A protein surface that mixes greasy side chains with charged and polar ones poses an awkward problem: a binder must cover the first kind without leaving the second buried and unpaired. The site here is such a patch, formed by helices and loops of an anti-sigma factor antagonist from Synechococcales, and the binder is a nanobody. Every structure and outcome below comes from computation, not from an assay.

Target: MDLSVLSESHTNYWLVTLKGDIDTKTAPSLLDALTKIDLSILSELRIDMAAVGFLSSAGLRAFVFAKQKMPFESRLILIGTNAEIADVINKTGLTQAITLVADHESIQ

Starting nanobody: QVQLVESGGGSVQAGGSLRLSCAASGVTLGNYNIGWFRQAPGKQREFVAAIKSDDGRIYYADSVKGRFTITRDNAKNTMYLQMDSLKPEDTAVYYCNAFRFTPDLHALYYWGQGTQVTVSS

The two are predicted to dock like this:
Amino acid sequence: MDLSVLSESHTNYWLVTLKGDIDTKTAPSLLDALTKIDLSILSELRIDMAAVGFLSSAGLRAFVFAKQKMPFESRLILIGTNAEIADVINKTGLTQAITLVADHESIQ
Amino acid sequence: QVQLVESGGGSVQAGGSLRLSCAASGVTLGNYNIGWFRQAPGKQREFVAAIKSDDGRIYYADSVKGRFTITRDNAKNTMYLQMDSLKPEDTAVYYCNAFRFTPDLHALYYWGQGTQVTVSS
Repeated sequence: MDLSVLSESHTNYWLVTLKGDIDTKTAPSLLDALTKIDLSILSELRIDMAAVGFLSSAGLRAFVFAKQKMPFESRLILIGTNAEIADVINKTGLTQAITLVADHESIQ
Repeated sequence: QVQLVESGGGSVQAGGSLRLSCAASGVTLGNYNIGWFRQAPGKQREFVAAIKSDDGRIYYADSVKGRFTITRDNAKNTMYLQMDSLKPEDTAVYYCNAFRFTPDLHALYYWGQGTQVTVSS
């Protein structure tokens, strides 16, 4: 299963739009895209997950990597995660570090 | 067991100084992202200052830059917040926090019980 990764710089945030599955074979391309962003100065990173069906532990590790590189008070926001993905993030306690929102309009 | 204990709070006049301490047991603070947060009555808890575990970078909220200084003493396993030029709007309960990600992708968060800081005009 392929993964499409689109990375866009905006004035106040960086947006990464994902389509497909984030599994062991595709997670490296997600991580590669994230490492090309200057995360150390970024106040907000938005990941559009609305077209993502599956998130492996390798994919979750890429998000943890990104959050760890970002400033302490910065936000890593996942948009439109499906119920199974949201459940994993909740159960691991990662919602204390990663913000889940339903859509772009819910971001405050 | 993990314990974070704040101390050094109290009452001061505007323009004064206080130094808060956060002593940790059960964890080595040098392995954690560590920080100070505060909460005034009726308001949400807000970020004040932090030290990142991975590279030691220090962050401050805009409202405290130039007035507050966060430090860490690894030998004493203690974090400090030096608060100078205090203003009435700095009045709050101050909490220390430590967090890290585990190898199995969990977030571990620890909070102290808080120490009151009151700044009179």

Residues are numbered sequentially along each chain, not by an antibody scheme. Each step mutates the reference, meaning the best design so far, and is judged against it.

The first step, F99Q in CDR3, seems to hurt predicted binding. The binder's F99 lies against target F72, and with glutamine there the complex cannot be placed with confidence. A polar amide is probably a poor substitute for a ring in that contact.

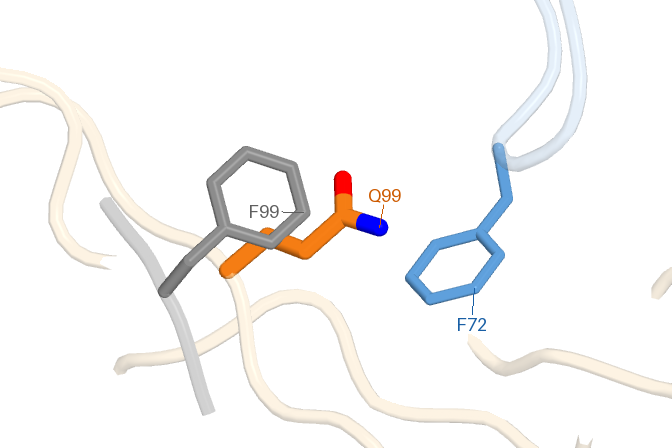
F99Q beside target F72, with the old side chain in gray, the new one in orange and the target in blue. In every panel, a dashed line is a polar contact in that particular model; the text counts only contacts that most of the models share.

With Y59M+F101L+L105I, binding is expected to decrease. In the reference, Y59 of CDR2 rests on target P71 and F72. In CDR3, F101 reaches target V64, K67, Q68, L94 and A97, while L105 meets target S57, L60, R61 and V64. The replacements are all hydrophobic, yet no reliable pose emerges. Shape may matter, but no single mutation can be blamed.

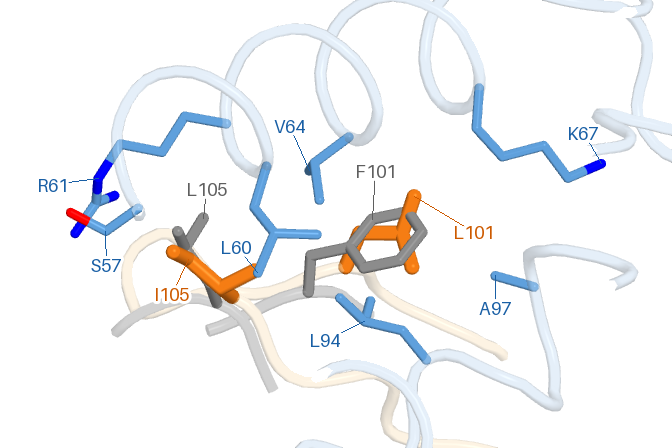
L105I and F101L among target residues including L60, R61, V64 and L94.

The N33V form is predicted to grip the target far less tightly. N33, in CDR1, packs against target F72, and the valine variant has no dependable pose. Although a greasy residue might seem the natural neighbor for a phenyl ring, valine's branched shape may fit badly, or the amide may be needed.

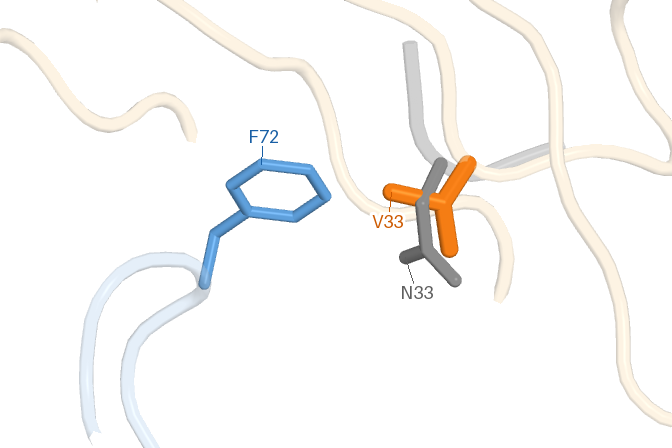
N33V next to target F72.

When I34L is modeled, the complex is essentially unaffected. This CDR1 position only grazes target F72 with either isomer, so little changes at the interface. A tie does not replace the reference.

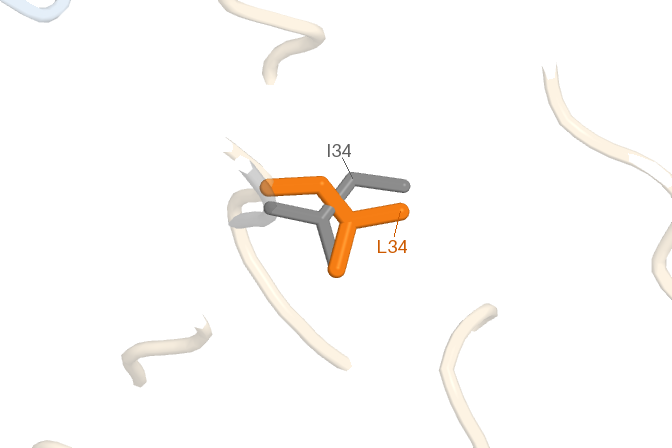
I34L, with no target residue close enough to draw.

Should the binder carry Y109H, its predicted affinity falls. Y109, in CDR3, lies on target Q96 and hydrogen-bonds to its backbone. Histidine hardly reaches Q96, and a new contact between binder F99 and target A97 does not compensate. Either the lost bond or the lost packing could be responsible.

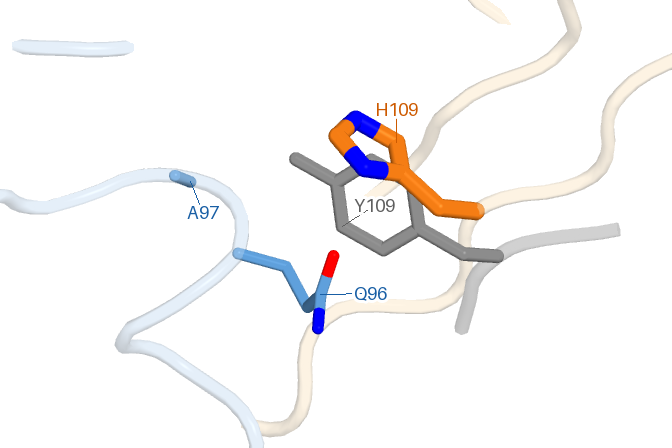
Y109H near target Q96 and A97.

The modeled interaction is about the same with G30S. Neither glycine nor serine at this CDR1 position keeps a steady contact with the target, so the added hydroxyl has no partner there.

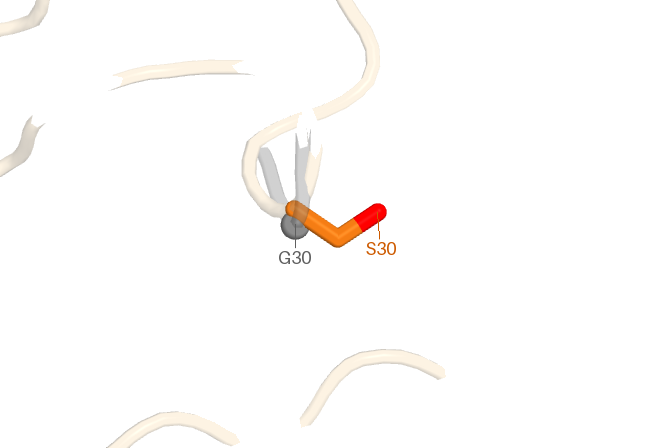
G30S, with no target residue near enough to show.

R57E seems to weaken predicted binding. The binder's R57, in CDR2, hydrogen-bonds to the backbone of target S40, and the glutamate variant cannot be posed confidently. Glutamate is shorter, opposite in charge and unable to donate to a backbone carbonyl, any of which could matter.

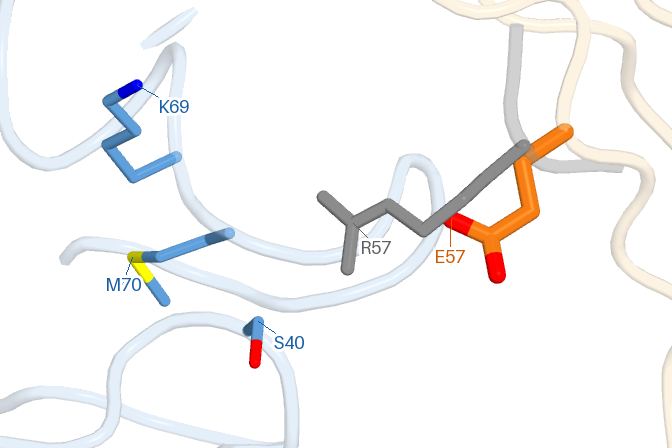
R57E with target S40, K69 and M70.

With Y109F, binding is expected to stay level. Phenylalanine gives up the hydrogen bond to target Q96 but packs on both Q96 and A97. Read alongside the histidine result, this suggests that staying in contact with Q96 matters more than tyrosine's hydroxyl.

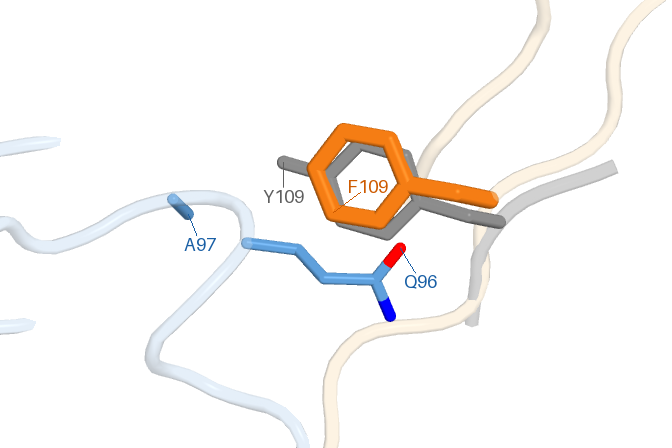
Y109F against target Q96 and A97.

The F101M form holds the target much less tightly in the model. Its pose is uncertain, whereas the original ring sits among target V64, L94 and A97 and the side chains of K67 and Q68. Flexible methionine presumably cannot fill this space as a broad, rigid ring does.

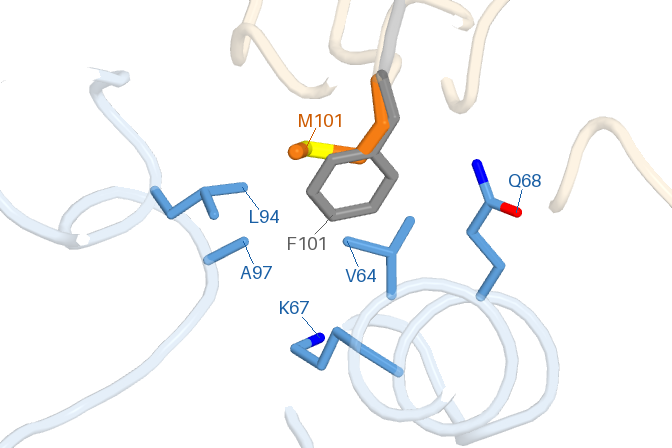
F101M amid target V64, K67, Q68, L94 and A97.

Modeling Y59S+L105Y+Y109T leaves the complex about as stable as before. Binder S59 trades packing on target P71 and F72 for a hydrogen bond to E73. Y105 hydrogen-bonds to target R61 and still touches R61 and V64, but no longer S57 or L60. T109 both packs on target Q96 and hydrogen-bonds to it. New polar contacts thus bring no net gain, although individual effects may cancel.

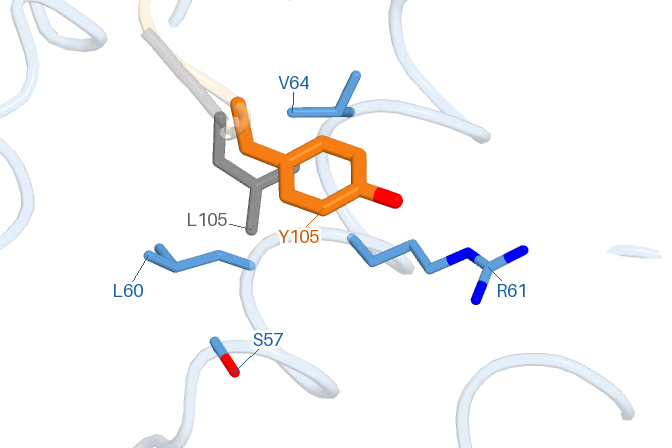
L105Y beside target S57, L60, R61 and V64.

If the binder carries I34G+R57K+F101E, its computed affinity drops sharply. No trustworthy pose remains. Glycine may loosen CDR1, lysine may miss arginine's bond to target S40, and glutamate puts a charge where F101 met largely nonpolar surface. The last is a plausible culprit, but this step does not isolate it.

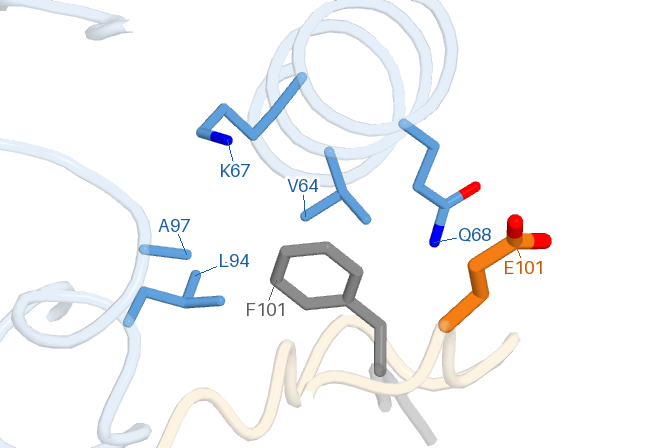
F101E with target V64, K67, Q68, L94 and A97.

The predicted interaction suffers greatly with K52L. The binder's K52, in CDR2, packs on target F72 while hydrogen-bonding to the backbone at Q68 and M70, around the end of a helix, where exposed carbonyls suit a positive donor. Leucine offers carbon but no donor, which probably explains why the model finds no convincing pose.

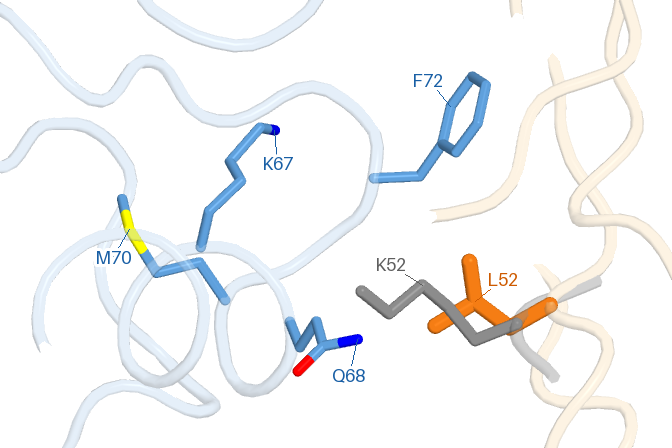
K52L near target K67, Q68, M70 and F72.

F99L appears to hurt predicted binding severely. Like glutamine, leucine leaves the pose unresolved. Since polar and aliphatic replacements both lose ground, target F72 seems to want an aromatic partner here, not merely a hydrophobic one.

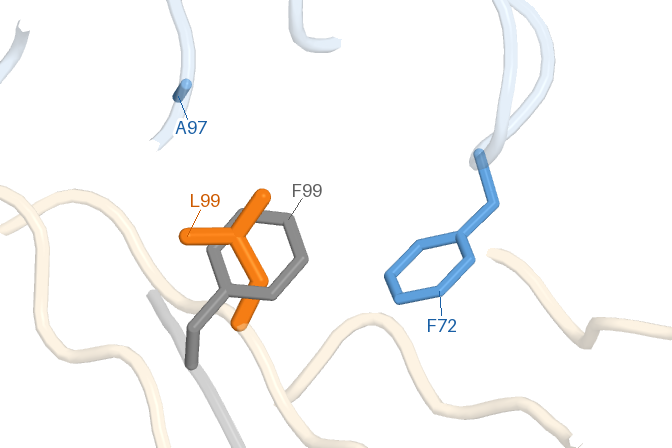
F99L with target F72 and A97.

With L105A, binding is expected to increase, and this variant becomes the reference. Alanine keeps contact with target L60 and R61 but lets go of S57 and V64, and binder N33 no longer packs on target F72. The contacts alone do not explain the gain. Perhaps a small residue lets CDR3 settle more easily against the helix.

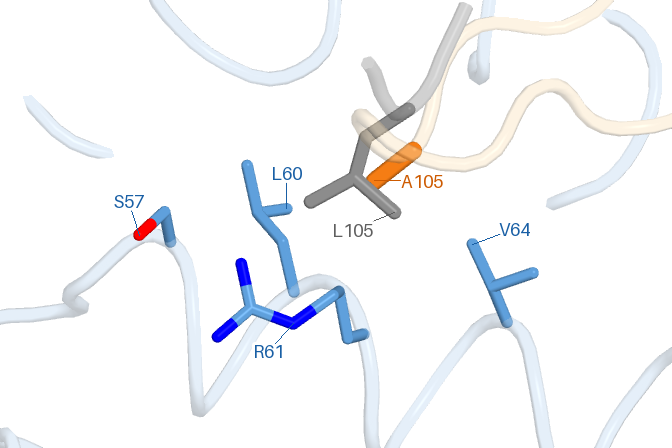
L105A facing target S57, L60, R61 and V64.

The Y59E+P103K+A107L form is predicted to grip more tightly, and all three mutations are carried forward. Binder E59 retains the packing on target P71 and F72 and adds a hydrogen bond to the F72 backbone. In CDR3, K103 only brushes target R61, as proline did. L107 preserves alanine's backbone-to-backbone bond with target T92 and extends its packing from L94 to G93, Q96 and A97.

Elsewhere, binder N33 and D54 gain hydrogen bonds to target Q68, and D54 forms a salt bridge with target K69, while binder Y109 loses its bond to target Q96. Broader packing and better polar pairing may both contribute, and the credit cannot be divided among the mutations.

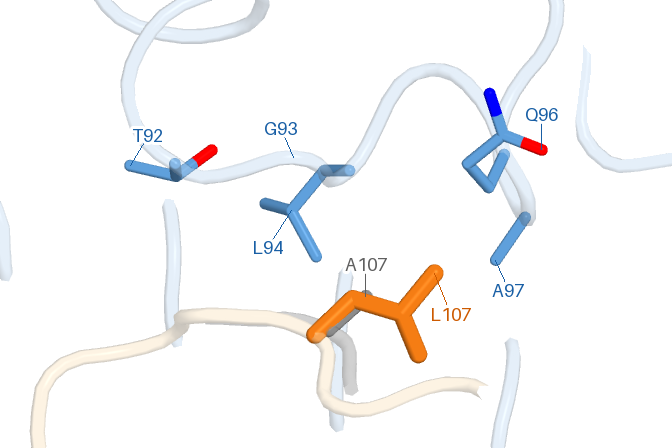
A107L against target T92, G93, L94, Q96 and A97.

When A50G is modeled, the complex is strongly stabilized, giving a new reference. The alanine, in CDR2, packed on target F72. Glycine scarcely touches that ring, and the binder's framework residue F37 loses contact with it too. Removing the methyl group may let F72 sit more comfortably among its other neighbors, though this is an inference.

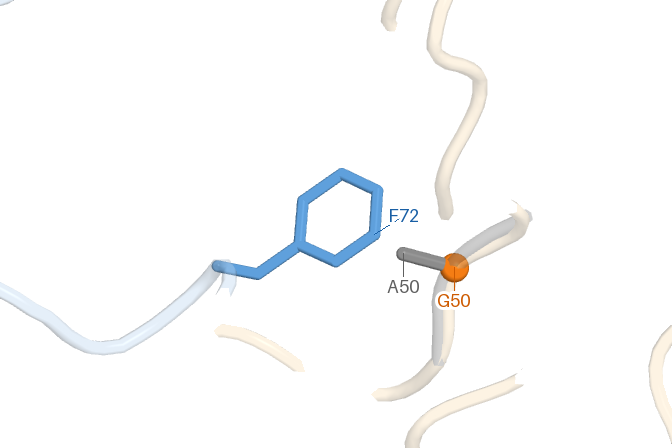
A50G next to target F72.

Should the binder carry K103D, its predicted affinity holds steady. Aspartate might be expected to pair with target R61, but like lysine it makes only glancing contact. Reversing a charge this peripheral seems to count for little, and K103 stays.

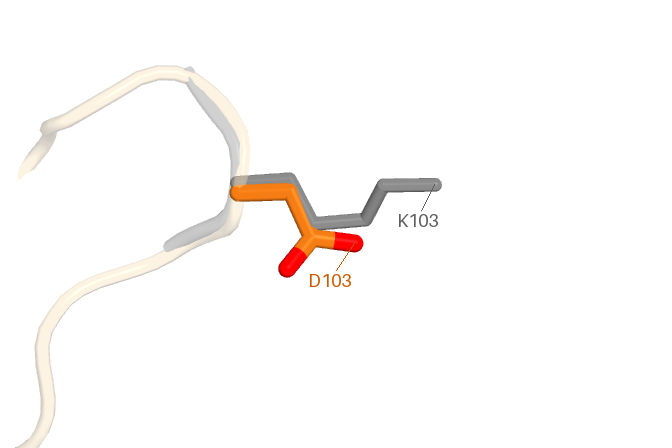
K103D, with no target residue close enough to be shown.

The best design overall is therefore A50G+Y59E+P103K+L105A+A107L. It has a confidently modeled interface and is predicted to bind far better than the start.

Final nanobody: QVQLVESGGGSVQAGGSLRLSCAASGVTLGNYNIGWFRQAPGKQREFVAGIKSDDGRIEYADSVKGRFTITRDNAKNTMYLQMDSLKPEDTAVYYCNAFRFTKDAHLLYYWGQGTQVTVSS

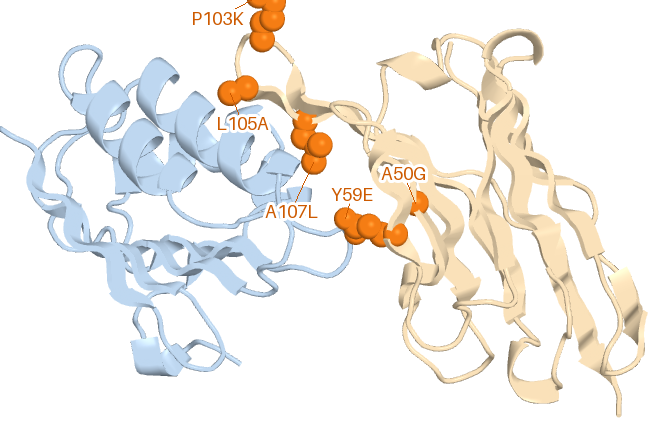
The final complex, with the target in pale blue, the binder in pale orange and the side chains that differ from the start as orange spheres.

The predictions favor a binder that surrounds target F72 without crowding it. Binder N33, F47, K52, E59 and F99 all touch that residue in the final model, with an aromatic ring preferred at 99 and glycine leaving room at 50. A second ring, binder F101, suits the patch around target V64, L94 and A97. Nearby in CDR3, the models favor a small residue at 105 against target L60 and a side chain at 109 that stays on target Q96. Binder L107, adopted as part of a group, adds packing beside its backbone bond to target T92.

The favored polar contacts are mostly in CDR2. Binder K52 donates to the target backbone at Q68 and M70, and R57 now does so at K69, while D54 pairs with target K69 and joins N33 in bonding to target Q68. The predictions argue against nonaromatic residues at binder positions 99 and 101, and against valine at 33, leucine at 52, glutamate at 57 and histidine at 109. The single changes tried at 30, 34 and 103 offer little, and the gains at 50 and 105 warn against assuming that more contact means tighter predicted binding.